Reading an antibody interface on an Abi family protein, one variant at a time

The target is an Abi family protein from Sutterellaceae, and the sequence used here may be one domain of it. The binder is an antibody Fv, a heavy-chain variable domain paired with a light-chain one. Every structure and every binding outcome below is computed; nothing has been measured in the lab.

Target sequence: MKSKPEKKFNKPHTTFAEQVDKLRERGLTVLDTTKAEKQLETIGYYRLSSYFFFLEEKNSDGSRSHKFCKGATFDDAMRFYVFDQKLRLLVMEAIERIEVSLRSS

Starting design, heavy chain then light chain: VH: EVQLVQSGPELKKPGASVKVSCKASGYTDTNATINWVRQAPGQGLEWMGWIFADNGELTYADDFKGRFVFSLDTSVSTAYLQISSLKAEDTAVYYCERSSTGVNWGQGTLVTVSS VL: DIQVTQSPSSLSASVGDRVTITCITSTDIRKSLNWYQQKPGKVPKLLISGASTLQPGVPSRFSGSGSGTDFTLTISSLQPEDVATYYCLQTKSDTYTFGQGTKVEIK

Residues are numbered straight along each chain, so the numbers may differ from standard antibody schemes.

In its modelled pose, the starting design straddles a target loop, L28 to D32, and the helices around it. Heavy-chain CDR1 and CDR2 cover a strongly charged helical surface: D29 forms a salt bridge with target R79, D54 with target K35, and E57 with target K38, while F52 lies against K35 and K38. Heavy-chain V103, in CDR3, touches target L31. The light chain holds the other side. Its R30 pairs with target E18 and D21, and its T91 and Y96 hydrogen-bond around target D32, T33 and T34. Each variant below is built on the best design so far and compared with it.

Q: Light-chain Y96 sits in CDR3, beside the end of the target loop. What happens with the replacement Y96V?

A: The variant is a poorer predicted binder, so the starting design stays the best so far. Y96 hydrogen-bonds to target D32 and T34, and V96 keeps no steady contact with the target. A likely reason is that valine's side chain has no polar group with which to replace those bonds. Light-chain K92 gains a backbone hydrogen bond to T34, but heavy-chain T33 loses its bond to D32.

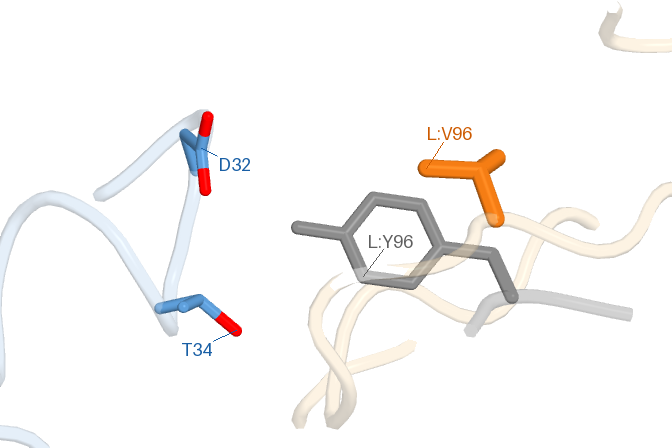
Close-up of light-chain Y96V, with the old side chain in gray, the new one in orange, and target D32 and T34 in blue. Only one of the repeated predictions is pictured each time, with dashes for its possible hydrogen bonds; the text goes by what most predictions agree on, which may be fewer bonds.

Q: Three loops change together in N31R/T101D on the heavy chain and R30N on the light chain. How does this variant compare?

A: It is a far poorer predicted binder, and the starting design is kept. N31 had hydrogen bonds to target Q39 and D75, T101 had one to R79, and light-chain R30 had salt bridges to E18 and D21. The model settles on no reliable pose for the variant, so its new contacts can't be read. Losing the positive charge of R30 opposite two acidic residues may contribute, but the three replacements can't be separated.

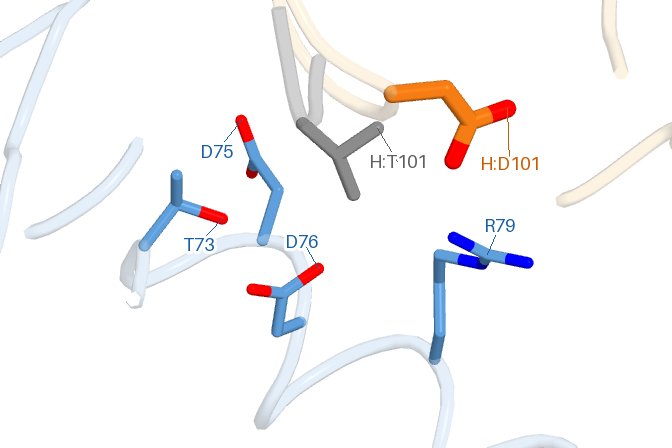
Close-up of heavy-chain T101D, with target T73, D75, D76 and R79.

Q: What if heavy-chain N31V in CDR1 and V103P in CDR3 are joined by light-chain T53V in CDR2?

A: This variant is a better predicted binder and becomes the best design so far. V31 gives up the side-chain bonds of N31 but rests against target D75 and M78, and its backbone hydrogen-bonds to K35. Light-chain V53 now lies against R24 and G27, where T53 made only slight contact with T29. P103 loses the old contact with L31. The added nonpolar surface at 31 and 53 may help, though the gain belongs to the trio as a whole. Elsewhere, heavy-chain S99 picks up a hydrogen bond to D32, and light-chain K92 a salt bridge with E37.

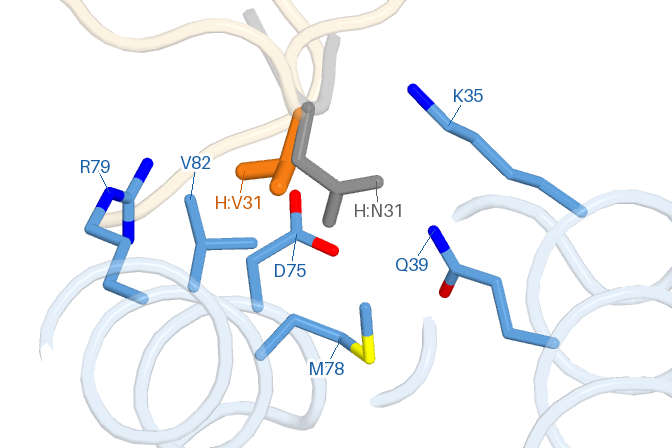
Close-up of heavy-chain N31V, with target K35, Q39, D75, M78, R79 and V82.

Q: Heavy-chain position 31 now holds a valine. What does V31D do there by itself?

A: It is a poorer predicted binder, and the valine stays. The backbone hydrogen bond to target K35 survives, but the side chain no longer rests against D75 and M78. The probable cause is charge: an acidic group is poorly matched to nonpolar M78 and would be repelled by acidic D75.

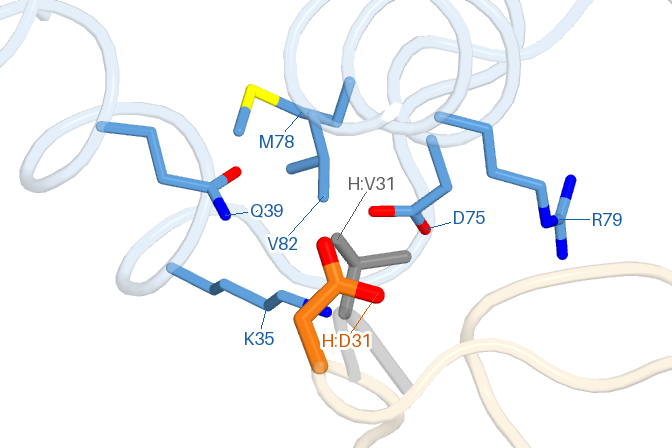
Close-up of heavy-chain V31D, with target K35, Q39, D75, M78, R79 and V82.

Q: Heavy-chain S99, in CDR3, faces the target loop. Does the much larger side chain of S99Y change the prediction?

A: Hardly: the two are about equal as predicted binders, and S99 is retained. S99 hydrogen-bonds to target D32, whereas Y99 drops that bond and lies against L31. One plausible reading is an even trade, a polar contact given up for a larger, more nonpolar one.

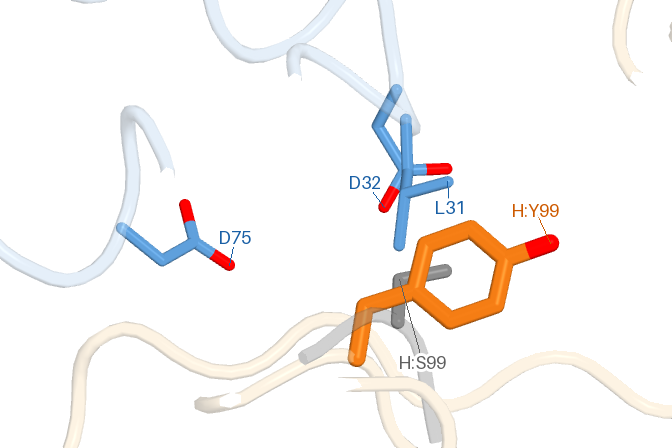
Close-up of heavy-chain S99Y, with target L31, D32 and D75.

Q: Heavy-chain F52S, in CDR2, is paired with light-chain S32D, in CDR1. Where does that lead?

A: To a poorer predicted binder, so neither replacement is carried forward. F52 lies against target K35, and S52 swaps that broad contact for a hydrogen bond to the same lysine. On the light chain, D32 gains a salt bridge with R24 but sits near acidic D21 and E37, and the nearby K92 loses its salt bridge with E37. Like-charge repulsion may offset the new salt bridge, though the pair can't be split into separate effects.

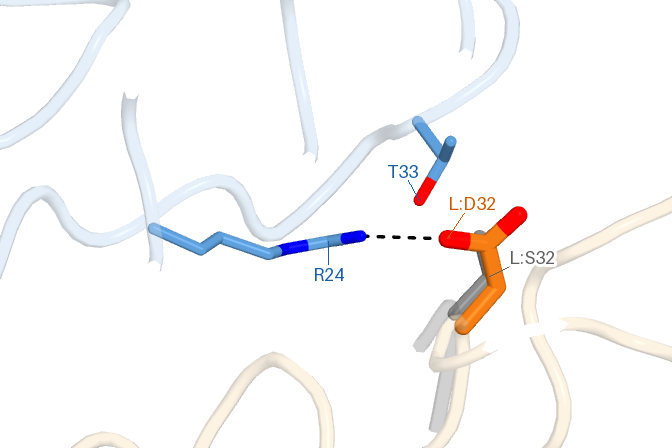
Close-up of light-chain S32D, with target R24 and T33.

Q: Light-chain G50, in CDR2, has no side chain to offer and only grazes target R24. What does G50D bring?

A: A better predicted binder, which becomes the best design so far. D50 forms a salt bridge with R24, rests against T29 and V30, and hydrogen-bonds through its side chain to the backbone of V30. Since this is the only replacement, the improvement can be assigned to it, and the natural inference is that a negative charge suits the spot beside R24. The rest of the interface shifts a little: heavy-chain W50 and F52 now touch K38, while light-chain V53 loses its contact with R24.

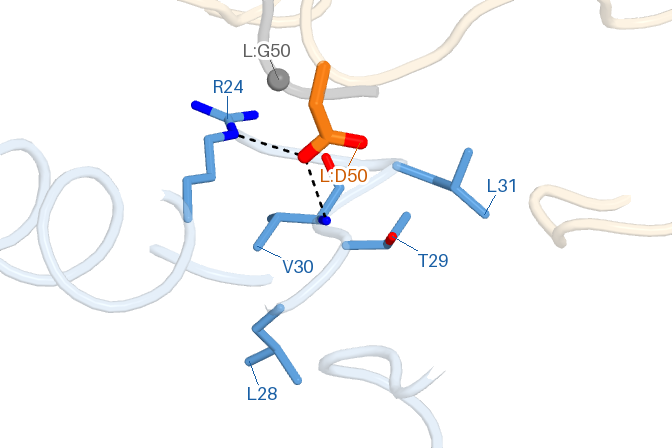
Close-up of light-chain G50D, with target R24, L28, T29, V30 and L31.

Q: Next come heavy-chain F52L/D54Y, both in CDR2, with light-chain D50E. Is one more carbon on the acid at 50 tolerated in this company?

A: The combination is a far poorer predicted binder, and all three positions revert. Before the change, F52 lies against target K35 and K38, D54 makes only light contact with K35 and Q39, and D50 holds R24 and V30. No trustworthy pose emerges for the variant, so the contacts can't say which replacement does the harm. Glutamate keeps the charge but is longer, which may disturb a close fit; that remains a guess.

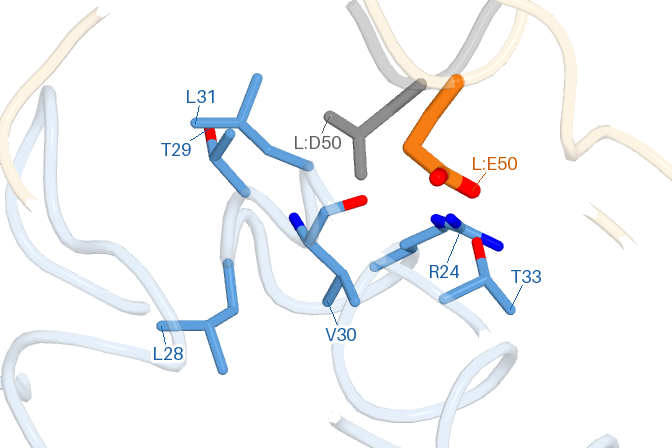
Close-up of light-chain D50E, with the variant laid onto the earlier design's pose and target R24, L28, T29, V30, L31 and T33 shown.

Q: Heavy-chain position 99 comes up again, this time as S99I, together with light-chain S93G in CDR3. What is the result?

A: The variant is a better predicted binder and the new best design so far. S99 was by now only brushing the target, while I99 rests firmly against L31 and D32. Light-chain G93 keeps the backbone hydrogen bond to T34 that S93 made. The likeliest contributor is the new nonpolar contact between I99 and L31, but the two replacements were not tested apart. Light-chain S32 loses a hydrogen bond to R24 along the way.

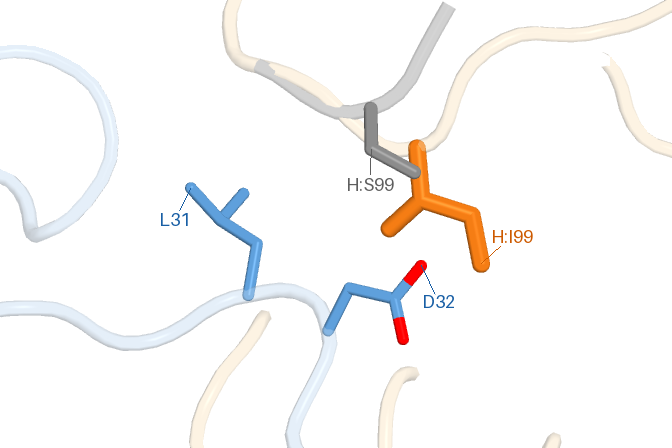
Close-up of heavy-chain S99I, with target L31 and D32.

Q: Heavy-chain D29N, I99Y and T101S arrive together. How do these three fare?

A: This is a far poorer predicted binder, and the best design so far is unchanged. D29 had a salt bridge with target R79, which neutral N29 cannot make, and that loss is a reasonable suspect. Y99 still touches L31 but no longer D32. S101 gains a hydrogen bond to R79, and V31 loses its backbone bond to K35. The shares of the three replacements remain unknown.

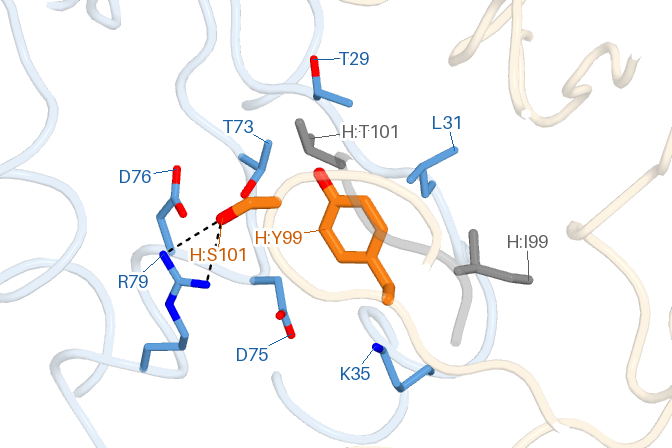
Close-up of heavy-chain I99Y and T101S, with the old binder laid onto the new pose and target T29, L31, K35, T73, D75, D76 and R79 shown.

Q: What about heavy-chain V31D with light-chain D50G and Y96K?

A: It is a far poorer predicted binder, and none of the three is kept. D31 still touches target M78 but loses R79 and V82. G50 gives up the salt bridge with R24 and the contacts with T29 and V30. K96 exchanges tyrosine's hydrogen bond and wider contact for a salt bridge with D32. That new charge pair evidently doesn't make up for the rest, and the missing acid beside R24 is one probable cost among several.

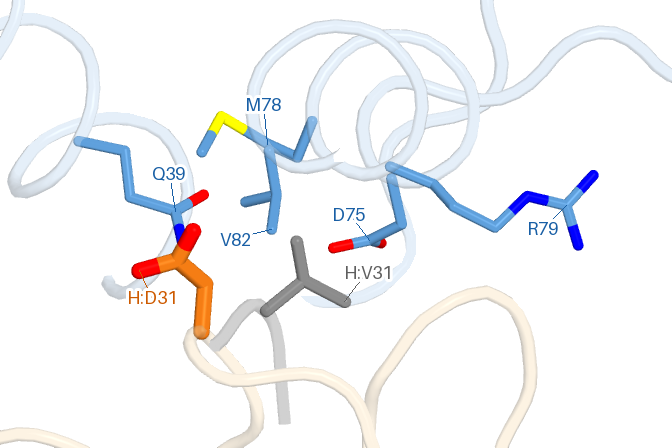
Close-up of heavy-chain V31D, with target Q39, D75, M78, R79 and V82.

Q: Can heavy-chain V31Q and S100W, with light-chain K92L, do any better?

A: They leave the prediction about where it was, so the variant is roughly an equal predicted binder and the best design so far stands. Q31 still rests against target M78 and V82 but loses R79 and the backbone bond to K35. W100 gains contact with D75. L92 keeps its backbone bond to T34 but not the salt bridge with E37, which light-chain R30 now makes instead. Gains and losses may simply balance, and individual effects could be hidden inside that total.

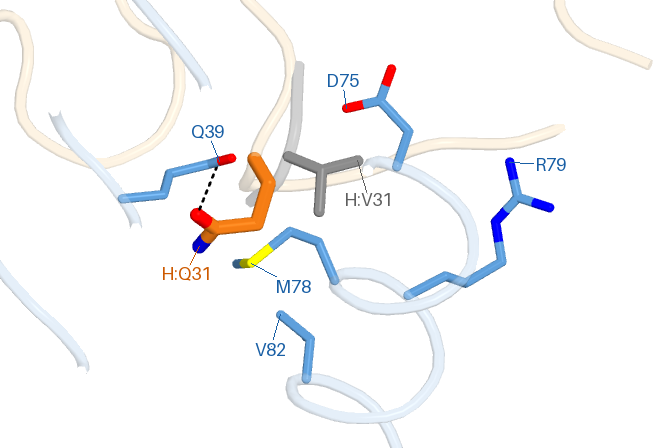
Close-up of heavy-chain V31Q, with target Q39, D75, M78, R79 and V82.

Q: Three light-chain replacements, R30S/S32D in CDR1 and T91P in CDR3, change the side facing the loop. What follows?

A: A far poorer predicted binder, with the best design so far carried on. R30 had a salt bridge with target D21, S32 a hydrogen bond to T33, and T91 a cluster of hydrogen bonds, some through its backbone, to T33 and T34. The variant has no dependable modelled pose. Proline lacks the backbone N-H of other residues, so T91P may weaken that cluster, but the other two replacements could matter as much.

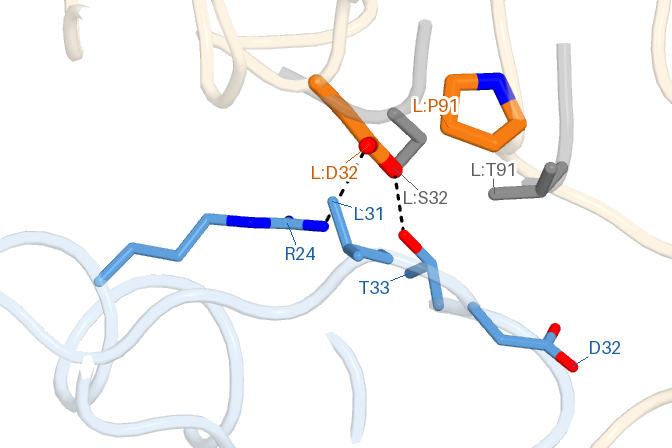
Close-up of light-chain T91P and S32D, with target R24, L31, D32 and T33.

Q: Heavy-chain I99V trims one carbon, alongside heavy-chain S100T and light-chain D94R. Does the prediction notice?

A: Yes, this is a poorer predicted binder, and I99 remains. V99 still touches target L31 but loses D32, which fits its smaller size. T100 and R94 make only marginal contact, much like the residues they replace. Two hydrogen bonds appear elsewhere, from heavy-chain T33 to K35 and light-chain S32 to R24, so the contacts explain the decline only in part.

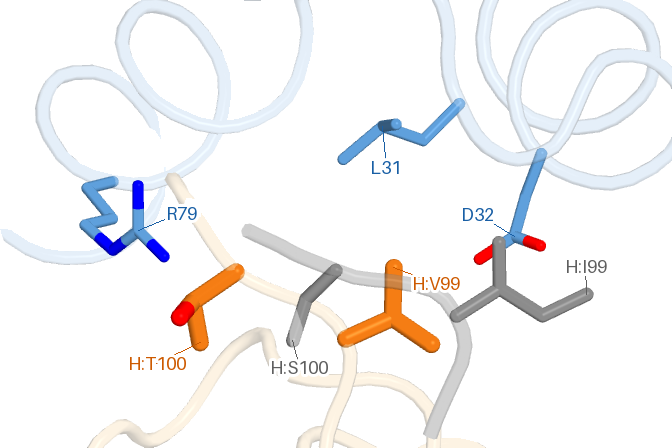
Close-up of heavy-chain I99V and S100T, with target L31, D32 and R79.

Q: How does heavy-chain V31D behave alone, now that light-chain D50 and heavy-chain I99 are in place?

A: It is a far poorer predicted binder, and V31 is kept. V31 rests against target M78, R79 and V82 and makes a backbone hydrogen bond to K35; D31 keeps only V82. As before, an acid seems ill suited to this partly nonpolar patch. I99 also loses its contact with D32, so the disturbance reaches beyond position 31.

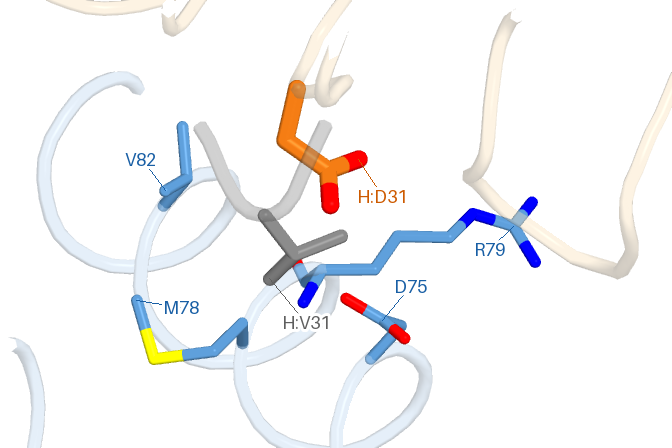
Close-up of heavy-chain V31D, with the old binder laid onto the new pose and target D75, M78, R79 and V82 shown.

The overall best is therefore the design that carries heavy-chain N31V, S99I and V103P with light-chain G50D, T53V and S93G. It is a far better predicted binder than the starting design.

Final design, heavy chain then light chain: VH: EVQLVQSGPELKKPGASVKVSCKASGYTDTVATINWVRQAPGQGLEWMGWIFADNGELTYADDFKGRFVFSLDTSVSTAYLQISSLKAEDTAVYYCERISTGPNWGQGTLVTVSS VL: DIQVTQSPSSLSASVGDRVTITCITSTDIRKSLNWYQQKPGKVPKLLISDASVLQPGVPSRFSGSGSGTDFTLTISSLQPEDVATYYCLQTKGDTYTFGQGTKVEIK

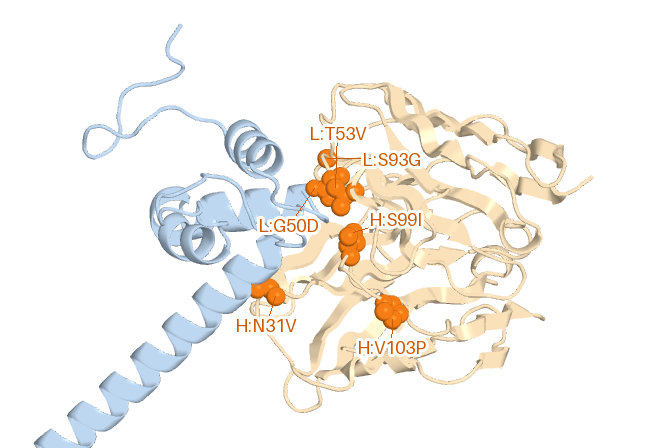
The whole final complex, with the target in pale blue, the binder in pale orange, and the side chains that differ from the start as orange spheres.

What does this target want from a binder? At heavy-chain 31, the predictions favor a neutral side chain that can rest against target M78 and V82. Valine serves well, glutamine holds level in a combination, and aspartate loses ground each time, twice as the only change. At heavy-chain 99, they favor a nonpolar side chain against target L31, with isoleucine the best seen; valine and tyrosine do less well in its place, though only in mixed variants.

At light-chain 50, aspartate is the clearest single gain, matching target R24. Glycine and glutamate both appear in far poorer combinations, so neither is a safe substitute. At light-chain 96, tyrosine is favored for its contacts with D32 and T34: valine alone is poorer, and lysine fails in company.

Other advice is less certain, because it rests on combined changes. It seems prudent to keep heavy-chain D29 facing R79, aromatic F52 over K35, light-chain R30 facing D21, and T91 with its hydrogen bonds to T33 and T34. What to avoid is an acid at heavy-chain 31, and probably one at light-chain 32, near D21 and E37. More broadly, the predictions favor charges placed opposite their partners and nonpolar side chains kept for L31, M78 and V82. A new salt bridge is not enough if it costs a good fit elsewhere.